# A helical minibinder against the FliS chaperone

The starting design was an 89-residue minibinder that lay against its target mainly through helix 3, with support from helix 1. The target was the flagellar secretion chaperone FliS from a Syntrophomonadaceae bacterium.

Target sequence: MNMSARVYDQYRRTAIETVSPGKLLIMLYDGAIKNINTAIAAINNKDFNGAHNDIIKTQDIIVELMSTLNMDYDISKNLYSLYDYMMNRLIEANLNKDTAILEEVGGFLRELRDTWDQVVKQQGNTTSRTSAASLSVKG

Starting binder: QEELSEEELEAILKALSKEMGNAEDQITEAVEEDDTDEDEIEEIVDSFEEAIENAFGGDEELEELLRILIRFVKILLRGQFAMAKARKQ

Co-folded model of the target and the binder:
């Protein structure tokens, strides 16, 4: 009951600062990759309604990834363009039930995920604040 | 709070942006000429990496940052190649 407004704000800021932007991105990438893998399996099993749902979930996650970008940086503009490309490829994959396109999108997501994993490991080892995380999310 | 200086970070980001632009121009040129050789994108990516390493390589404080940034940009450049090919076709 008696937490001062200053102490409450301190807790909120500390919680935000302890959730690394890289860890958030890894969670999103892992979710998208899982949905892609499930969609591929669904297509191979001729479960086209299931594949449709998994592809839509993947697109929802990519929209969230796009919303994390600070567009003041040129690198973020390039990443946005790649996300937009993935969205369009997923539309085609869903229309044609094309697993090769799903593998292409999954490939980009895995490479991005693995790169952010290196950022998270670097931050955990050195606590450096000059991480690549600032390229995607304004920190 | 020892960090990479704002001036050093600015220089790195500016060089990355410049070399990304050069690589993007090369990608556009390659795809416009209807070049379907996948080896060309890898040559462009390698030239980008070499340019950044020549500008900043050998600095132990920068090594991990550069490796991570170069890896990000290589993904983005391969994406630009895929985008350009898809729009051409």
């Amino acid at each position: 009951m008696n937490m001062s407004a200053r102490v409450y704000d301190q807790y909120r800021r500390t919680a935000i600062e302890t959730v690394s932007p890289g860890k958030l991105l890894i969670m999103l990438y892992d979710g998208a990759i899982k949905n892609i893998n499930t969609a591929i399996a669904a297509i191979n099993n001729k479960d086209f309604n299931g594949a449709h749902n998994d592809i839509i979930k993947t697109q929802d996650i990519i929209v969230e990834l796009m919303s994390t970008l600070n567009m003041d940086y040129d690198i973020s503009k390039n990443l946005y363009s790649l996300y937009d490309y993935m969205m369009n490829r997923l539309i085609e994959a869903n229309l044609n039930k094309d697993t090769a396109i799903l593998e292409e999108v999954g490939g980009f997501l895995r490479e991005l995920r693995d790169t952010w994993d290196q950022v998270v490991k670097q931050q955990g080892n050195t606590t450096s604040r000059t991480s690549a995380a600032s390229l995607s999310v304004k920190g | 709070q020892e960090e990479l200086s704002e001036e050093e970070l600015e220089a790195i980001l500016k060089a990355l942006s410049k070399e990304m632009g050069n690589a993007e121009d090369q990608i556009t040129e390659a795809v416009e000429e209807d070049d379907t050789d996948e080896d060309e994108i890898e040559e462009i990516v390698d030239s980008f990496e070499e340019a950044i390493e020549n500008a900043f390589g050998g600095d132990e404080e920068l090594e991990e940052l550069l490796r991570i940034l170069i890896r990000f940009v290589k993904i983005l450049l391969r994406g630009q190649f895929a985008m350009a090919k898809a729009r051409k076709q």

On helix 3, the binder's I68, F72, I75 and L76 covered a largely nonpolar target surface that included I75, L79, L112 and V119. Binder R71 formed a salt bridge with target E111, while helix 1 made hydrogen bonds to target D74 and N78.

Every structure and change in binding described here came from computation, with nothing measured. Each variant was compared with its parent sequence, the best design up to that point.

## Helix 3 and the N-terminal loop

The first variant combined I75L and A86E. Binder I75 had rested against target E111 and L112, and A86 had only grazed target Y85. With these substitutions, the binder was predicted to bind less readily, and the parent was kept. L75 additionally reached target F108, while E86 met Y85 and formed a salt bridge with R89 but lay near the like-charged E92. Binder R71 also lost its hydrogen bond to target T115. Repulsion or the lost bond may have outweighed the gains, though neither substitution was tested alone.

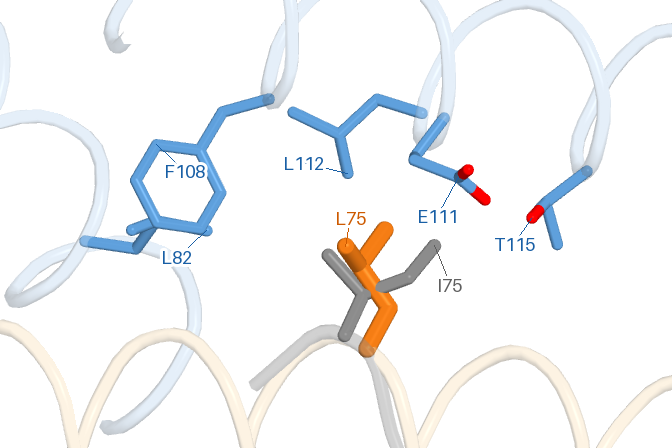
I75L beside target F108, E111 and L112, with the old side chain gray, the new one orange and target residues blue. Throughout, dashed lines are the polar contacts of just the one model drawn; the text counts only contacts that most of the models share.

Q1H and L4I altered the binder's N-terminal loop, where Q1 had brushed target R129 and L4 had leaned on T130. The predicted result was a neutral change, and the pair was not retained. Neither new residue held a steady contact, suggesting that the original loop contacts contributed little.

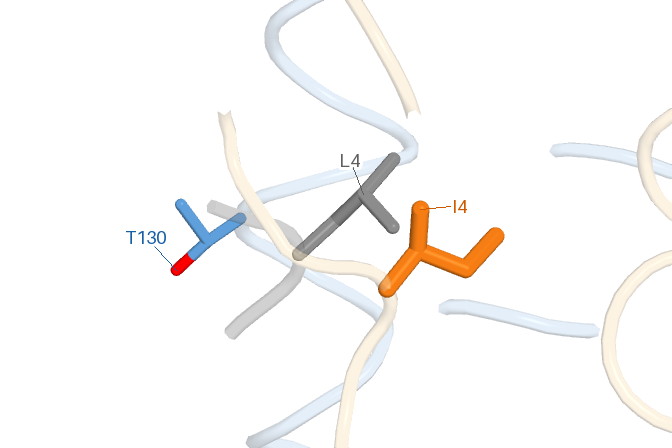
L4I near target T130.

## Around target Q122

L65S and L69A replaced two helix 3 leucines that had no stable contact with the target. For modelled binding, the pair was beneficial, and it became the parent sequence. S65 hydrogen-bonded to target Q122 and the backbone of T130 and sat against S131, while A69 met L135. Binder L13 and I68 also gained contacts with target L135 and A132, respectively. Smaller side chains plausibly let this stretch of the target settle closer, but the credit belonged to the pair.

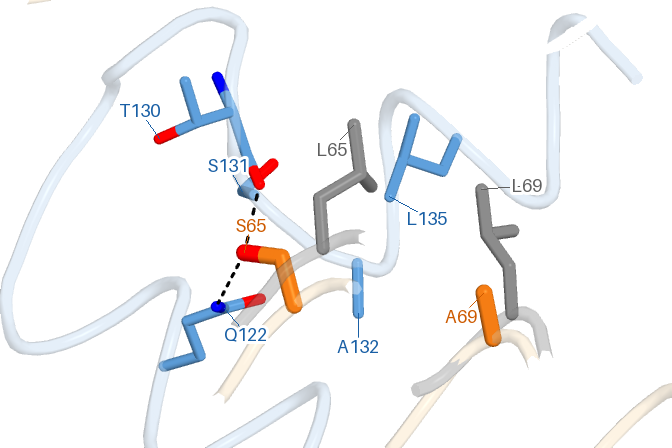
L65S and L69A with target Q122, T130, S131, A132 and L135.

Next came L13V with S65N. Binder L13 had touched target L135 and K138, and S65 had engaged Q122, T130 and S131. This variant looked like a worse binder than its parent in the prediction and was dropped. V13 made no lasting contact, N65 kept only the bond to Q122, and the pose shifted, parting binder I68 from target A132. Either substitution could have loosened this region.

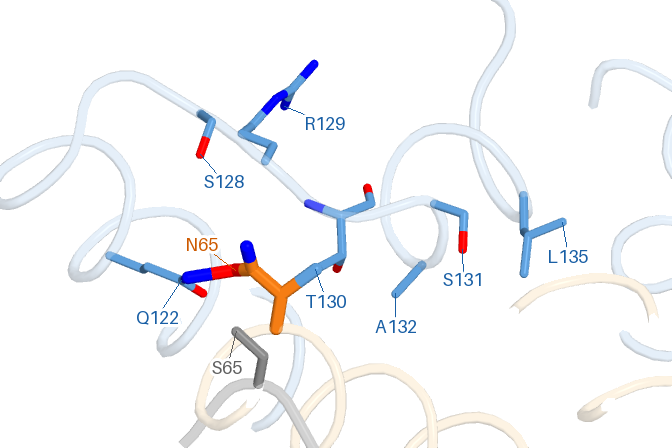
S65N beside target Q122 and the S128–A132 stretch.

S65N was then made alone, replacing the same serine and its bonds to target Q122 and T130. Its computed affinity came out behind the parent's, so serine stayed. N65 hydrogen-bonded to target Q122 and S131 but not to the T130 backbone. The pose again moved, and binder L13 and I68 lost target K138 and A132, respectively. Asparagine apparently fitted this arrangement less well, even with L13 intact.

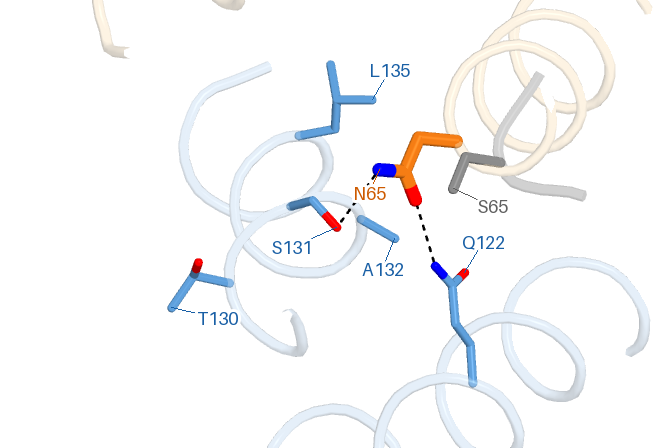
S65N with target Q122, T130 and S131.

## Facing target E111 and D114

E3L and R71G were introduced together. Binder E3 had no steady partner, whereas R71 had paired with target E111, lain against D114 and T115, and hydrogen-bonded to T115. The binder was now expected to bind less readily, and the variant was set aside. L3 only skimmed target T130, and G71 offered no stable contact. New hydrogen bonds from binder S65 to target S128 and from binder Q80 to target N78 did not compensate. Losing the arginine was the likelier cause, and glycine also tends to destabilize helices.

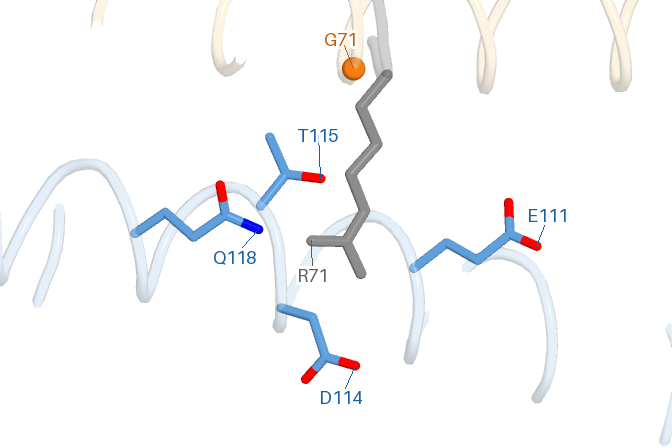
R71G opposite target E111, D114, T115 and Q118.

R71I changed only that arginine, with its salt bridge to target E111 and hydrogen bond to T115. The prediction was a large setback, and R71 remained. The variant could not be placed reliably on the target, so no new contacts could be assigned. Like glycine, isoleucine lacks charge and side-chain hydrogen bonding, which suggested that this acidic patch needed a long, positive partner.

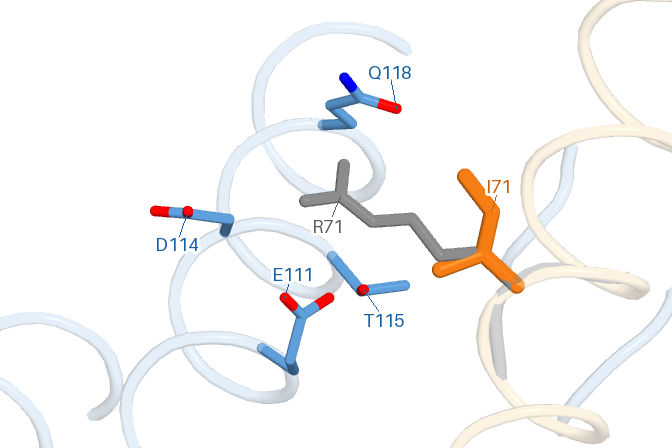
R71I laid onto the parent's pose, with target E111, D114, T115 and Q118.

## Binder position 65 and the target's T130 loop

S65E put a longer, acidic side chain where serine had bonded to target Q122 and the T130 backbone. For predicted binding it was harmful, and it was not kept. E65 made only glancing contact with target Q122 and S128. Binder L4 and I68 lost target T130 and A132, and binder R71 lost its bond to T115. Glutamate was probably too long to reproduce serine's close fit.

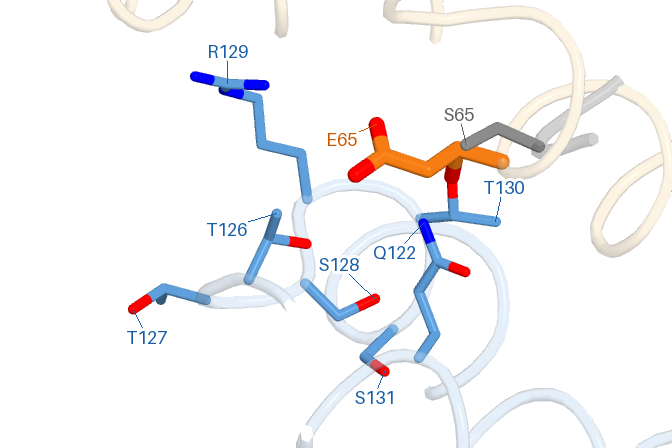
S65E beside target Q122, S128 and T130.

S65D was paired with M83I, changing the same serine and a methionine that had lain against target S81 and Y85. In the model, this variant looked neither better nor worse than the parent, which was retained. I83 preserved the methionine's contacts. In a shifted pose, D65 lightly touched target M3, S4 and Q122, while binder L4 and L13 lost their partners. The contacts did not explain the even result, but it cautioned against blaming charge alone for the glutamate outcome.

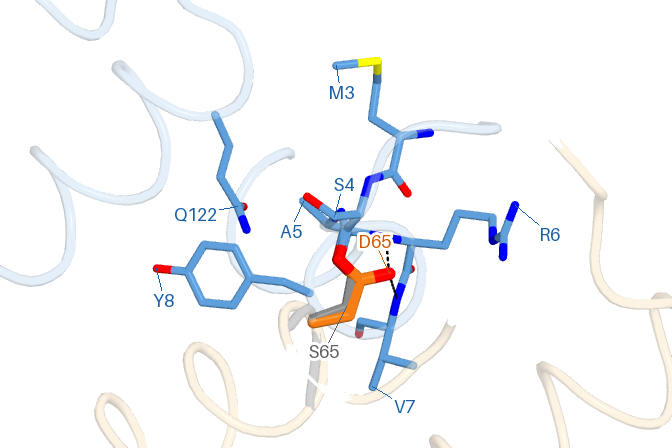
S65D near target M3, S4 and Q122, with the old binder laid onto the new pose.

## Near target F108 and L112

I75T replaced the binder isoleucine that had rested on target E111 and L112. Its predicted affinity came out ahead, making this the new parent sequence. T75 kept only L112, and the pose shifted so that binder F72 reached target I75. Binder L4 and L13 lost target T130 and K138, and S65 gave up its backbone bond to T130. Threonine is β-branched like isoleucine but smaller and more polar, and it may have let helix 3 seat better. That would also fit the earlier result with the larger leucine, although A86E confounded that comparison.

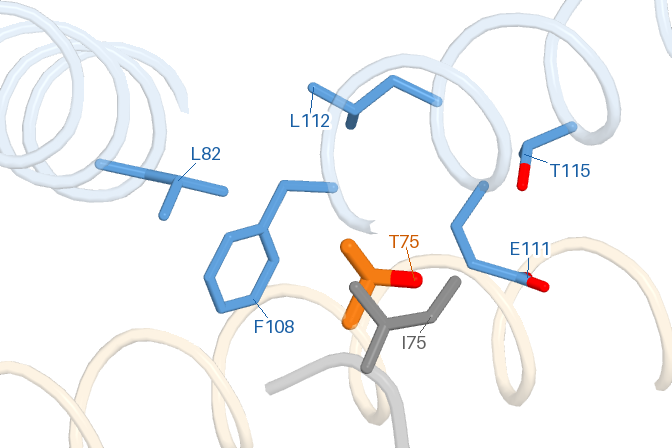
I75T with target F108, E111 and L112.

R78K changed a binder arginine at the edge of target F108. The binder was computed to bind as before, and the parent stood. Although the pose moved, K78 had the same marginal contact, so either long, basic side chain seemed adequate.

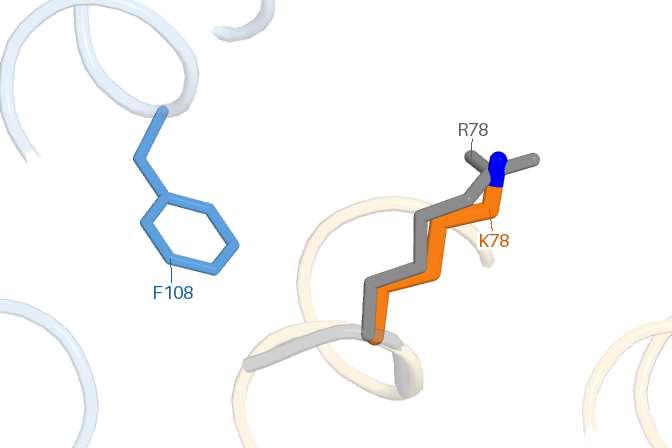
R78K beside target F108.

## Helix 1, the end of helix 3 and the periphery

S17M and A86H came together. Binder S17 had bonded to target D74 in the starting design but had no steady contact in this parent, and A86 only grazed target Y85. The predicted verdict was an improvement, and both substitutions were carried forward. M17 lay against target D74 and I75, while H86 nestled against Y85 and R89 and hydrogen-bonded to R89. The pose shifted, and binder R71 gained contact with target Q118. Both larger side chains probably filled unused space, with histidine avoiding glutamate's negative charge near target E92. Their separate contributions remained unknown.

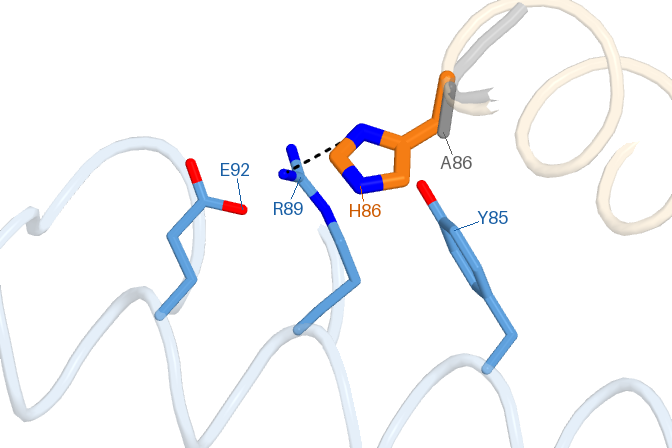
A86H with target Y85, R89 and E92.

E53I accompanied another S65N substitution. Binder E53, on helix 2, had no regular target contact, and S65 now bonded only to target Q122. For computed binding the pair was inconsequential, and it was not adopted. I53 stayed unengaged and N65 kept the Q122 bond, though binder I68 lost target V119. Asparagine may have been tolerated this time because serine's bond to the T130 backbone was already gone.

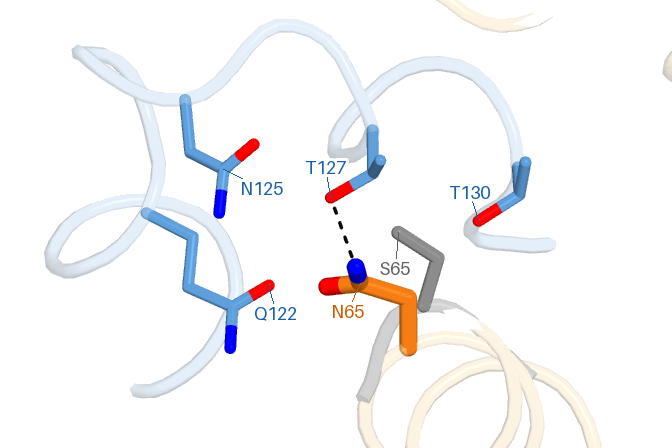
S65N near target Q122, N125, T127 and T130.

E6D and E10A changed two helix 1 glutamates without stable target contacts. The variant was predicted to be neither a better nor a worse binder, leaving the parent in place. D6 and A10 were equally unengaged, consistent with positions outside the interface.

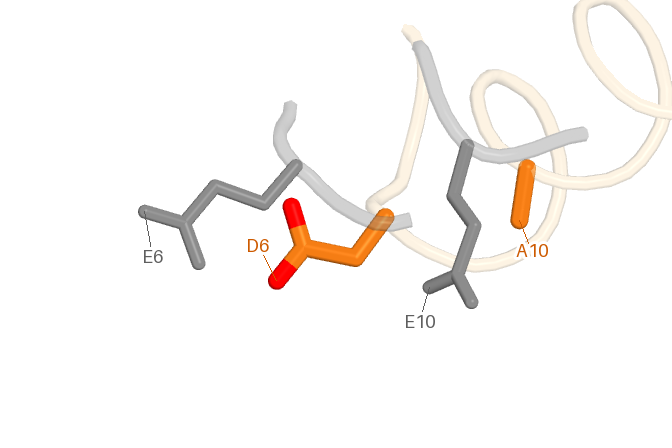
E6D and E10A, with no target residue close enough to be drawn.

E24F replaced a helix 1 glutamate that had hydrogen-bonded to target N78. Its modelled affinity came out behind, so E24 was kept. F24 rested against N78 without that bond, and binder R71 lost its contact with target Q118. An aromatic ring was probably a poor exchange for a polar partner to the asparagine's amide.

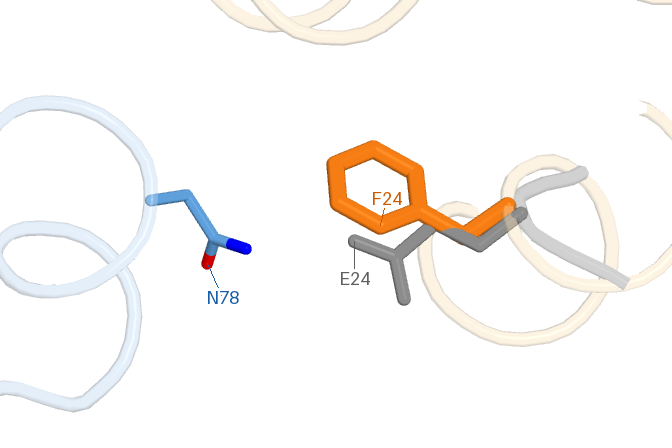
E24F beside target N78.

L4P was combined with R78K. Binder L4 no longer touched the target consistently, and R78 merely brushed target F108. The binder was expected to bind as before, and the parent was unchanged. P4 made no steady contact and K78 still skirted F108, while binder R71 lost its contact with target Q118. Both positions again appeared peripheral.

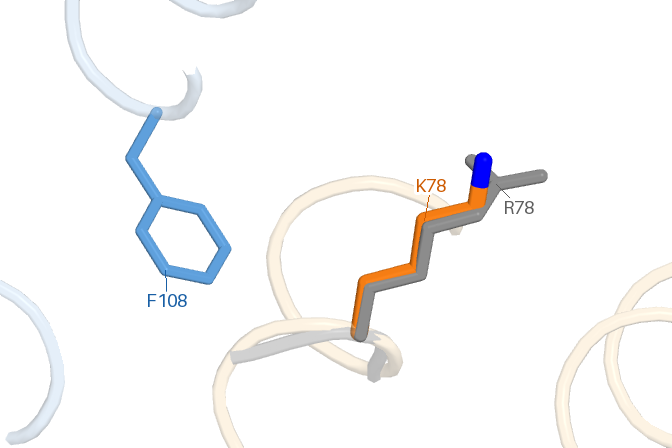
R78K next to target F108.

## The interface as a whole

The best design carried S17M, L65S, L69A, I75T and A86H. It was predicted to bind far better than the starting design, with a confidently modelled interface.

Final binder: QEELSEEELEAILKALMKEMGNAEDQITEAVEEDDTDEDEIEEIVDSFEEAIENAFGGDEELEESLRIAIRFVKTLLRGQFAMAKHRKQ

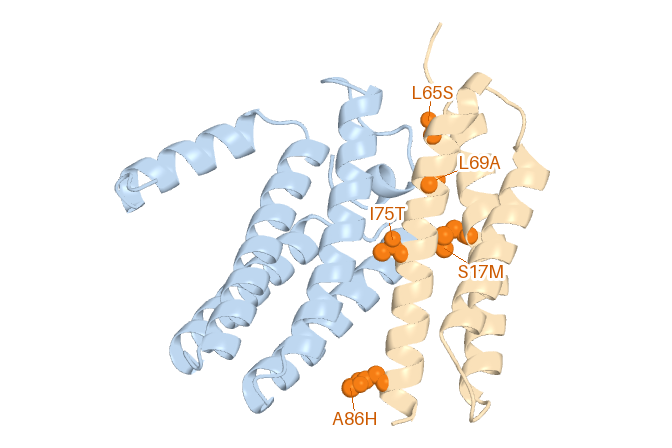
The final complex, with the target pale blue, the binder pale orange and side chains that differ from the start shown as orange spheres.

The predictions favored a nonpolar core with well-matched polar residues around it. Binder M20, I68, F72 and L76, never varied, covered target I75, L79, L112 and V119, while A82 and M83 met Y85. The clearest requirement was arginine at binder position 71, which in the final model formed salt bridges with target E111 and D114 and a hydrogen bond with Q118.

Small side chains were favored nearby: threonine at binder position 75 against target L112, and serine at 65, facing target Q122, together with alanine at 69. Larger ones were favored as a pair at the edges, with methionine at 17 against target D74 and I75 and histidine at 86 against Y85 and R89. Binder position 24 favored a hydrogen-bonding partner for target N78.

The predictions argued against removing the charge at binder position 71, placing glutamate at 65 or phenylalanine at 24, and combining I75L with A86E. They offered no gain from the substitutions tried at the binder's N-terminus or position 78.